The target is an inhibitor I9 domain-containing protein from Aspergillus, and the sequence here may be just one domain of it.

Target: MPAITLNSSATDEQIKQVKDSITSSGGSIKSDFELVKGFTAEVPEGMVGVLSNHDFIENVEEDANVSTQR

The site is a patch of helix, loop and strand. The binder is an antibody Fv, made of heavy-chain and light-chain variable domains.

Starting design: VH: QVQLVQSGAEVKKPGSSVKVSCKASGGTFRKSRIHWVRQAPGQGLEWMGIILPRSGLTYYNQRFKGRVTITADESTSTAYMELSSLRSEDTAVYYCARRLRDYPTNTLHVVWGQGTLVTVSS VL: DIVMTQTPLSLSVTPGQPASISCRSSQSLQSPLSPYALHWYLQKPGQSPQLLIYEISNRASGVPDRFSGSGSGTDFTLKISRVEAEDVGVYYCMQSVGAVPTFGQGTKLEIK

Structure prediction before any mutation:
Amino acid sequence: MPAITLNSSATDEQIKQVKDSITSSGGSIKSDFELVKGFTAEVPEGMVGVLSNHDFIENVEEDANVSTQR
Amino acid sequence: QVQLVQSGAEVKKPGSSVKVSCKASGGTFRKSRIHWVRQAPGQGLEWMGIILPRSGLTYYNQRFKGRVTITADESTSTAYMELSSLRSEDTAVYYCARRLRDYPTNTLHVVWGQGTLVTVSS
Amino acid sequence: DIVMTQTPLSLSVTPGQPASISCRSSQSLQSPLSPYALHWYLQKPGQSPQLLIYEISNRASGVPDRFSGSGSGTDFTLKISRVEAEDVGVYYCMQSVGAVPTFGQGTKLEIK
Repeated sequence: MPAITLNSSATDEQIKQVKDSITSSGGSIKSDFELVKGFTAEVPEGMVGVLSNHDFIENVEEDANVSTQR
Repeated sequence: QVQLVQSGAEVKKPGSSVKVSCKASGGTFRKSRIHWVRQAPGQGLEWMGIILPRSGLTYYNQRFKGRVTITADESTSTAYMELSSLRSEDTAVYYCARRLRDYPTNTLHVVWGQGTLVTVSS
Repeated sequence: DIVMTQTPLSLSVTPGQPASISCRSSQSLQSPLSPYALHWYLQKPGQSPQLLIYEISNRASGVPDRFSGSGSGTDFTLKISRVEAEDVGVYYCMQSVGAVPTFGQGTKLEIK
């Protein structure tokens, strides 16, 4: 399950747009991170490429099994 | 500021593999995106794939499916592109490029390496 | 993949005259997540490509104001108000809306 981390400059609106794009494409948002801007989500395969190319997406990790920093 | 320096030109036989390096200096390699783009002689530009060095996440243009592997070594600020099962039509200049948005000014910067000529001939 | 089609593919211009290059996409580049993700690159003879215009109309650092970009949807235009000798090279439009960024075929600009 991908973990998606956004740049610290991302606005709440930009974060919402990413989440909405994921859910509109058939994915789902699972949990938000506490210490950084980010969340875990079920991401449709075709959207991984779109997110990887997006400027304010700082990182995308395919294995979100509690590997994120706290 | 940021520079991308690629490995030197290579001559390869069909069926072999090539691995091109791309060393970044300056800036924050960990948070960057490293793209690979190629250009056959007298032809246009073709995007091959991307890596996010922090996680190692890659995404490839499907027309290279199974033949391209992109990796990154954060400790040396170096990305690599390996293309296997080479054919004569893979003769091209291979570029790495780093895309970075400067958030205080909202300005987009794209830095290209100098290119690496790979010639595939029998 | 989104196909990008440039016209003309070749352009010969007298110095001081304007030039215009068209870029059309096979589908709308309108995207909530990646709005305005249409860019222009210049590749001068013997050099790597360099960013010229990003996000339709923004000039990259160091690019003279004689270069301008415009457009929306599927139709985009790069204009040079007065062509100079240093402008020779191949111009590419590129979209970064989809999962796979794609380039136009290129437009070669020469001085007449």

Numbering is sequential along each chain, and the starting contacts fall mostly between target V48 and E62. All structures and binding changes here are computed predictions, not lab measurements.

## Design 1: heavy-chain R54 and H109

Relative to the starting design, heavy-chain R54->I/H109->F is predicted to strongly disfavor complex formation. R54, in CDR-H2, forms a salt bridge with target E58 and rests against N59, while heavy-chain H109 has no consistent contact. Isoleucine cannot keep that bridge, but the variant cannot be placed reliably, and neither mutation can be blamed alone.

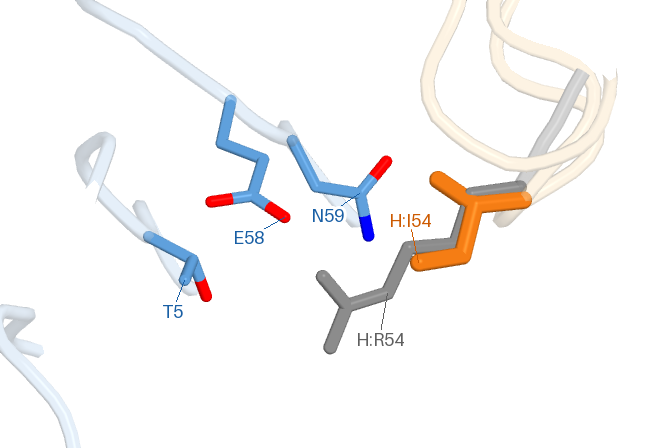
Heavy-chain R54->I laid onto the earlier design's pose, with the old side chain gray, the new one orange, and target T5, E58 and N59 blue. Only one of the repeated predictions is pictured each time, with dashes for its possible hydrogen bonds; the text counts only contacts that most of the models share.

## Design 2: light-chain L33

The predicted effect of light-chain L33->V on binding is negative. This CDR-L1 leucine touches target V18, S21 and H54, and its backbone hydrogen bonds to H54. The shorter valine may reach that surface less well in this setting, though its pose is uncertain.

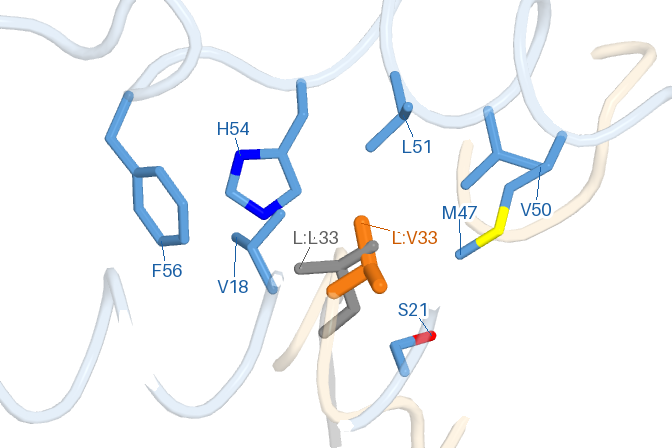
Light-chain L33->V near target V18, S21 and H54.

## Design 3: heavy-chain S55

After heavy-chain S55->T, the binder is expected to bind more loosely. The CDR-H2 serine hydrogen bonds to target N59 and the V60 backbone, and touches E61. Threonine keeps the hydroxyl, but its extra methyl may crowd this strand. There is no dependable model of the complex to confirm that.

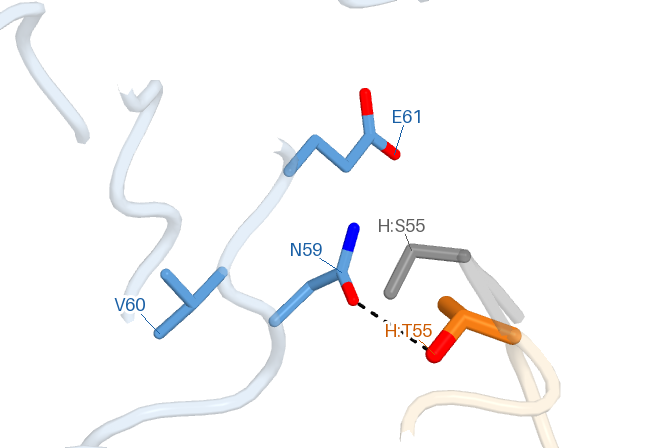
Heavy-chain S55->T beside target N59, V60 and E61.

## Design 4: light-chain L33

The model says light-chain L33->Y weakens the interface. A bulky ring with a polar tip replaces the leucine lying against target V18, S21 and H54, and the new contacts are unresolved. Since a smaller and a larger residue both lose here, leucine's shape may be what suits this pose.

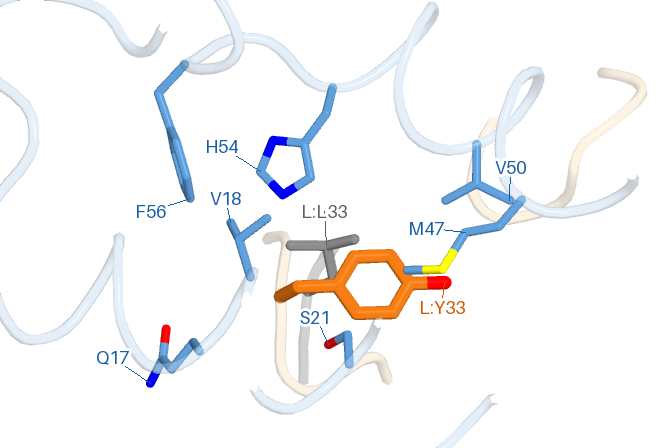
Light-chain L33->Y with target V18, S21, M47 and H54.

## Design 5: heavy-chain R54

Adding heavy-chain R54->L should leave predicted binding about the same. Leucine gives up the salt bridge with target E58 but still lies against N59, which suggests that the charge is dispensable. An exposed salt bridge often gains little, because water already satisfies both partners. The mutation is not kept.

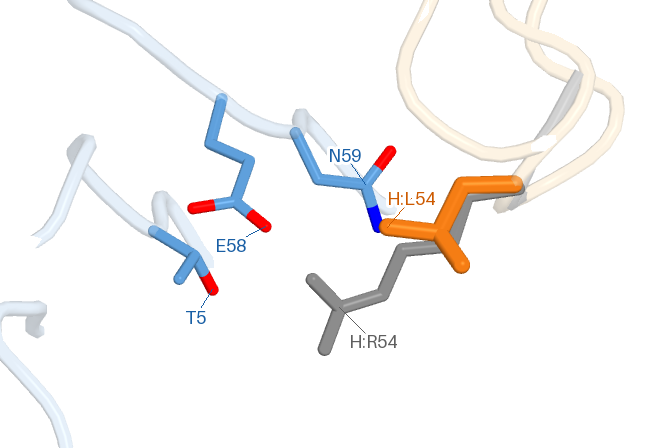
Heavy-chain R54->L near target T5, E58 and N59.

## Design 6: heavy-chain L57 and L108

Relative to the best design so far, heavy-chain L57->V/L108->N is predicted to disfavor complex formation. L57, in CDR-H2, meets target V48, V60 and E62, while the CDR-H3 residue L108 only grazes target D55. Both mutations remove hydrophobic surface, a possible cause, but their effects cannot be separated and the new pose is unreliable.

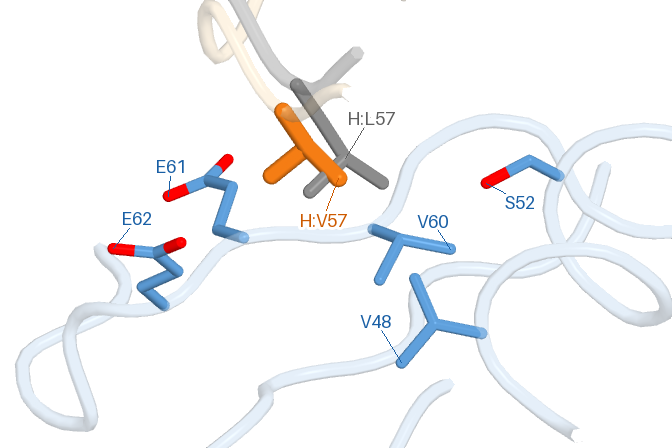
Heavy-chain L57->V near target V48, V60 and E62.

## Design 7: light-chain P101

The computed effect of light-chain P101->G on binding is negative. The CDR-L3 proline sits against target N53. Glycine removes the ring and frees the backbone, so it may cost both contact and loop rigidity, although the variant's placement is too uncertain to tell.

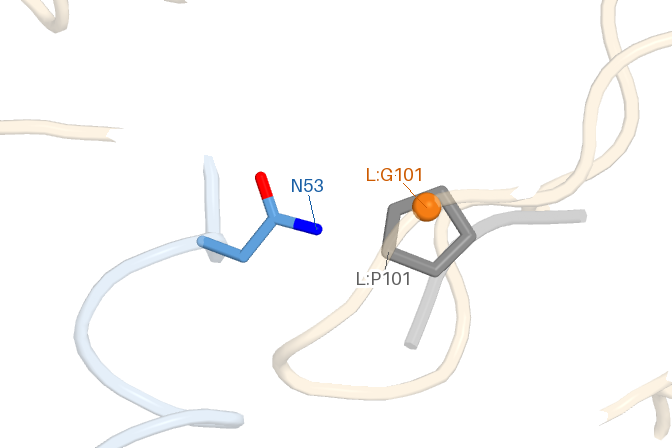
Light-chain P101->G beside target N53.

## Design 8: heavy-chain S55

After heavy-chain S55->R, binding is predicted to be looser. Arginine could in principle pair with target E61, but it lacks the short hydroxyl that serine offers to target N59 and V60. No clear pose emerges. Together with the threonine result, this suggests that the position prefers a very small side chain.

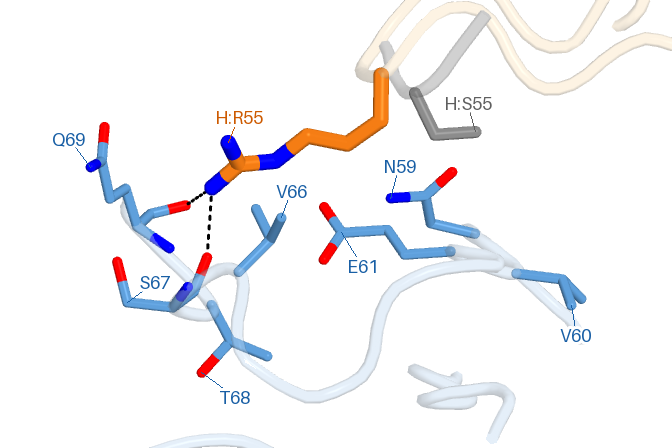
Heavy-chain S55->R with target N59 to E61 and V66 to Q69.

## Design 9: heavy-chain T28

The model says heavy-chain T28->S leaves the interface about as strong. Neither residue at this CDR-H1 position makes lasting contact. Elsewhere, heavy-chain I50 loses touch with target N53, and heavy-chain L52 with target S52, at no evident cost. The starting design remains the best so far.

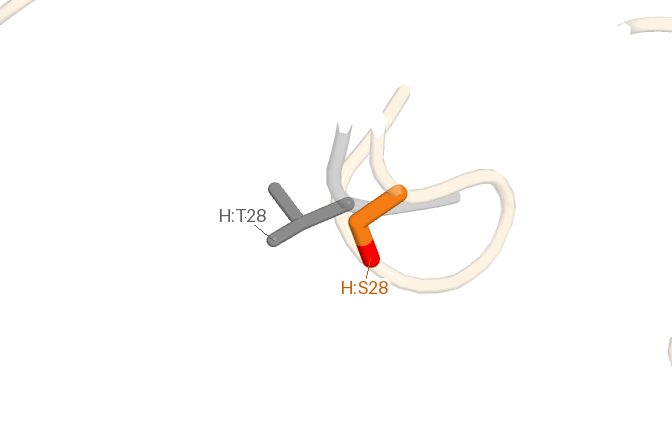
Heavy-chain T28->S, with no target residue close enough to draw.

## Design 10: heavy-chain Y103

Adding heavy-chain Y103->F is expected to make binding tighter. The CDR-H3 tyrosine lies against target N7, S9 and F56 and hydrogen bonds to the backbone of D55 and F56. Phenylalanine keeps the ring contacts without those bonds. The ring appears to be what matters, and the hydroxyl may not repay the cost of leaving water. The mutation is carried forward.

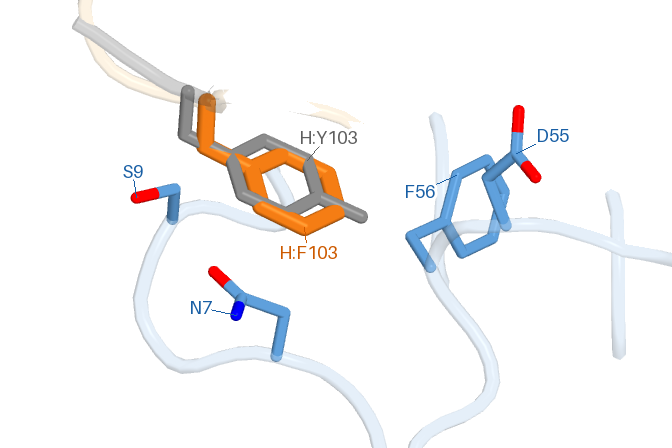
Heavy-chain Y103->F among target N7, S9, D55 and F56.

## Design 11: light-chain L33

Relative to the best design so far, which now carries heavy-chain F103, light-chain L33->V is predicted to strongly disfavor complex formation. Leucine here contacts target V18 and H54, with its backbone bonded to H54. Shorter reach may again be the trouble, but without a trustworthy pose the size of the loss is unexplained.

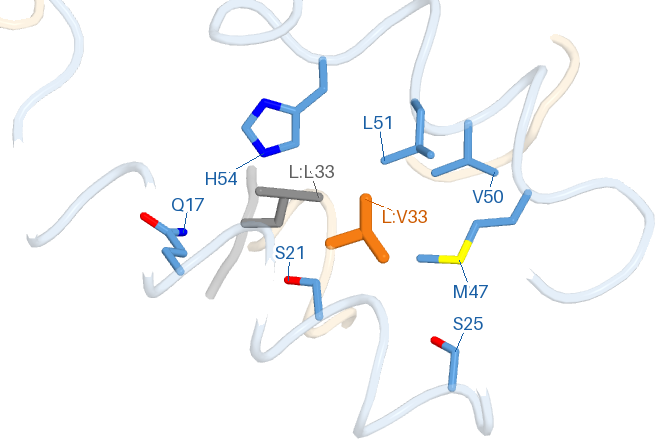
Light-chain L33->V near target S21, V50, L51 and H54.

## Design 12: heavy-chain I50 and light-chain P101

The predicted effect of heavy-chain I50->R/light-chain P101->N on binding is positive. Before, the CDR-H2 isoleucine touches target S52 and N53, and the proline touches N53. Now arginine hydrogen bonds to target S52, N53 and the G49 backbone while lying along N53, and the new asparagine also bonds to N53.

Heavy-chain Y59 gains a bond to the target G49 backbone, and heavy-chain K31 and R101 gain packing against target E58 and F56, respectively. Light-chain A99 loses its backbone bond to target N53. Polar partners probably suit this polar patch better than hydrocarbon does, though the gain belongs to the pair. Both mutations are carried forward.

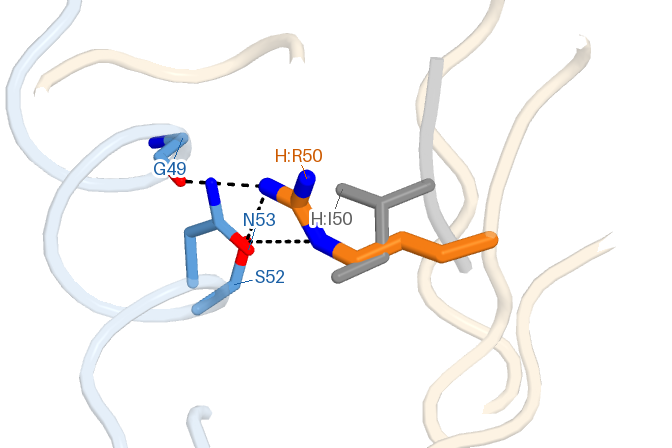
Heavy-chain I50->R with target G49, S52 and N53.

## Design 13: light-chain L33

After light-chain L33->V in this new background, the binder is expected to bind about as before. Leucine now lies against target S21, V50 and L51. Valine meets S21, V50 and H54 and keeps the backbone bond to H54, while heavy-chain S55 gains a backbone bond to target N59. The same mutation loses in earlier backgrounds, so its cost seems to depend on the surrounding interface. Leucine stays.

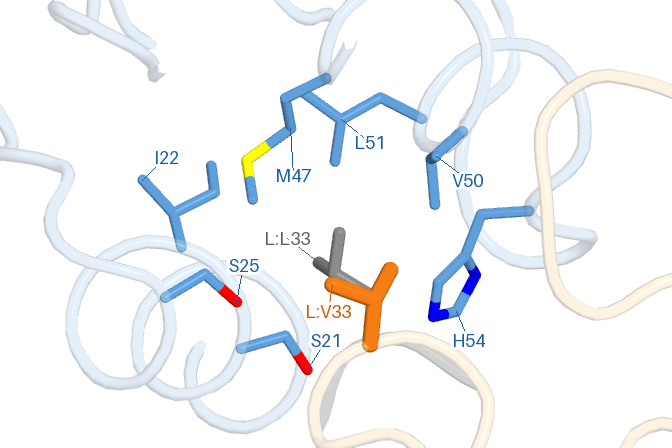
Light-chain L33->V among target S21, I22, V50, L51 and H54.

## Design 14: heavy-chain R54

The model says heavy-chain R54->I leaves the interface's strength about unchanged. Arginine has no salt bridge in this background, and both residues simply touch target N59. Heavy-chain L52 loses contact with target S52 and N59, and heavy-chain S55 loses its bond to N59. The large loss in design 1 may therefore reflect heavy-chain H109->F or the earlier background. Arginine stays.

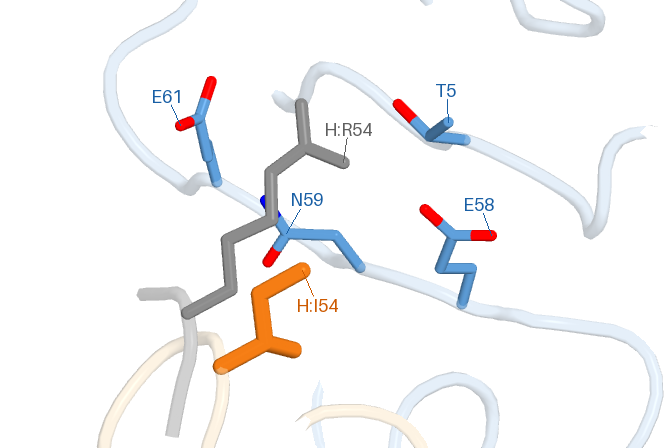
Heavy-chain R54->I near target T5, E58, N59 and E61.

## Design 15: heavy-chain R33 and light-chain G98

Adding heavy-chain R33->L/light-chain G98->T is predicted to make binding much weaker. The CDR-H1 arginine hydrogen bonds to the backbone of target S52, H54 and I57, whereas leucine merely touches N53. In CDR-L3, threonine keeps glycine's backbone bond to target N53, but light-chain N101 loses its own bond there.

New contacts, including a salt bridge from heavy-chain R30 to target E58, do not compensate. Losing the arginine's hydrogen bonds is the likeliest cause, though the two mutations are not tested apart.

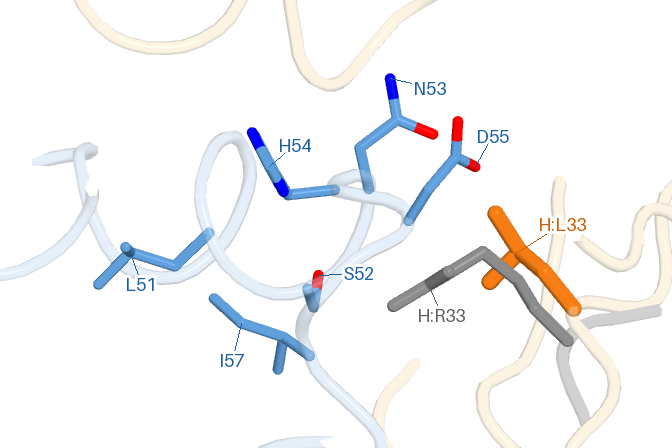
Heavy-chain R33->L with target S52, N53, H54 and I57.

## Design 16: heavy-chain R50

Relative to the best design so far, heavy-chain R50->S is computed to strongly disfavor complex formation. Serine makes no stable contact, so the bonds to target G49, S52 and N53 disappear. Heavy-chain R33 also trades its bonds to the target H54 and I57 backbone for contacts with S52 and N53, and heavy-chain S55 loses its bond to target N59. Arginine's reach seems both to engage the target and to keep its neighbors in position, and it is retained.

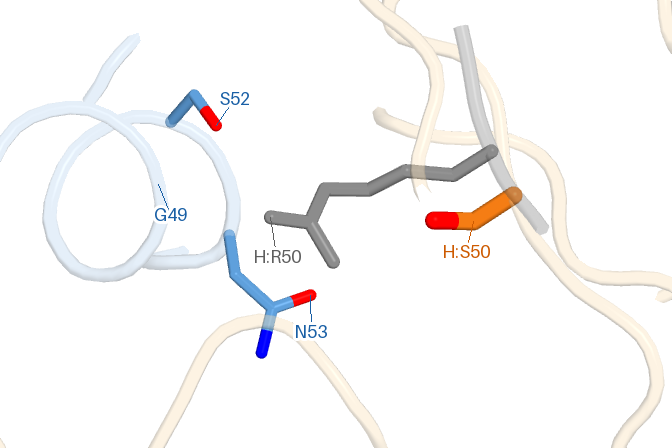
Heavy-chain R50->S with target G49, S52 and N53.

## Design 17: heavy-chain R33

The modelled effect of heavy-chain R33->K on binding is positive. Lysine keeps the hydrogen bonds to the backbone of target S52, H54 and I57 and adds packing against S52. At target D55, heavy-chain L108 gains contact and heavy-chain R101 loses its salt bridge. A compact ammonium group may fit this cluster of carbonyls better than arginine's broad, flat tip. The mutation is carried forward.

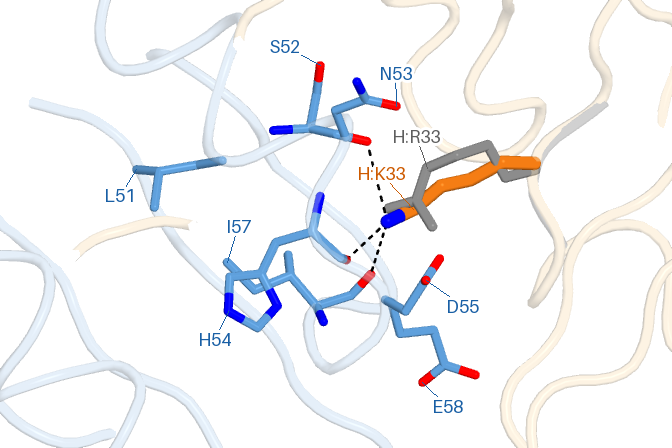
Heavy-chain R33->K with target S52, H54, D55 and I57.

## Design 18: heavy-chain G56

After heavy-chain G56->R, the binder is predicted to bind much as before. Neither residue at this CDR-H2 position engages the target consistently, so the added charge apparently finds no partner. Glycine stays.

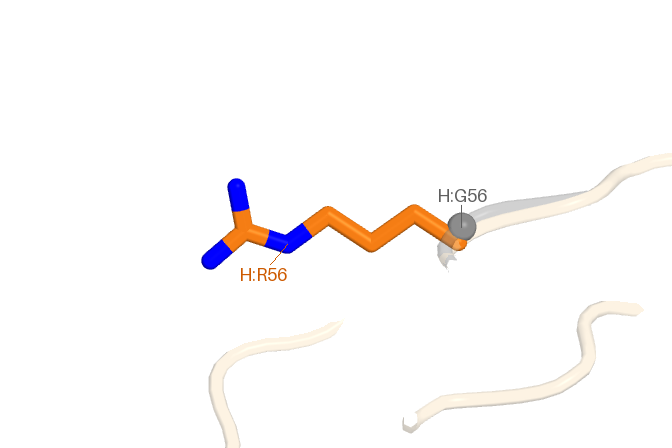
Heavy-chain G56->R, with no target residue near enough to show.

## Final design

Design 17 is the best overall, carrying heavy-chain R33->K/I50->R/Y103->F and light-chain P101->N. Its predicted binding is far better than that of the starting design, and confidence in its modelled interface is moderate.

Final sequence: VH: QVQLVQSGAEVKKPGSSVKVSCKASGGTFRKSKIHWVRQAPGQGLEWMGRILPRSGLTYYNQRFKGRVTITADESTSTAYMELSSLRSEDTAVYYCARRLRDFPTNTLHVVWGQGTLVTVSS VL: DIVMTQTPLSLSVTPGQPASISCRSSQSLQSPLSPYALHWYLQKPGQSPQLLIYEISNRASGVPDRFSGSGSGTDFTLKISRVEAEDVGVYYCMQSVGAVNTFGQGTKLEIK

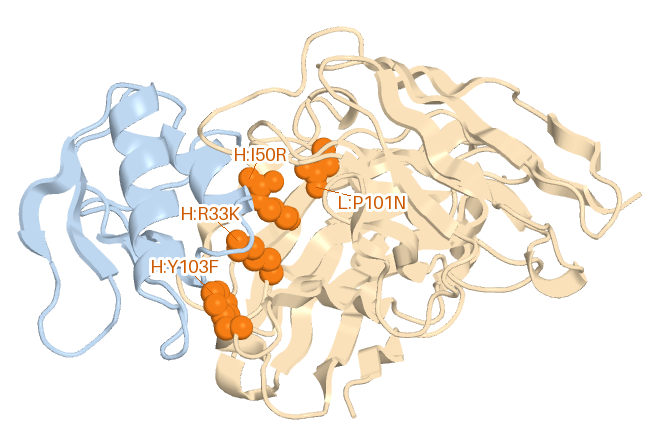
The whole final complex, with the target pale blue, the binder pale orange, and side chains that differ from the start as orange spheres.

## What the target wants

The predictions favor hydrogen bond donors aimed at target G49 to I57. Long, positive side chains do best at heavy-chain positions 33 and 50: lysine at 33 for the backbone of target S52, H54 and I57, and arginine at 50 for target G49, S52 and N53. Light-chain N101 joins this network, though its own contribution is not isolated.

Around that center, they favor phenylalanine at heavy-chain 103 against target N7, S9 and F56, and a small serine at heavy-chain 55 beside target N59 and V60. Leucine is the safest choice at light-chain 33, against the target's helices. Heavy-chain R99 pairs with target D55 in both the starting and final designs, but is untested. Single changes at heavy-chain 28, 54 and 56 make little difference.

The predictions argue against a short side chain at heavy-chain 50, a larger one at heavy-chain 55, and glycine at light-chain 101. At light-chain 33 they disfavor tyrosine and, in some backgrounds, valine. On the weaker evidence of paired mutations, they also disfavor trimming the hydrophobic side chains at heavy-chain 57 and 108, and placing a nonpolar residue at heavy-chain 33.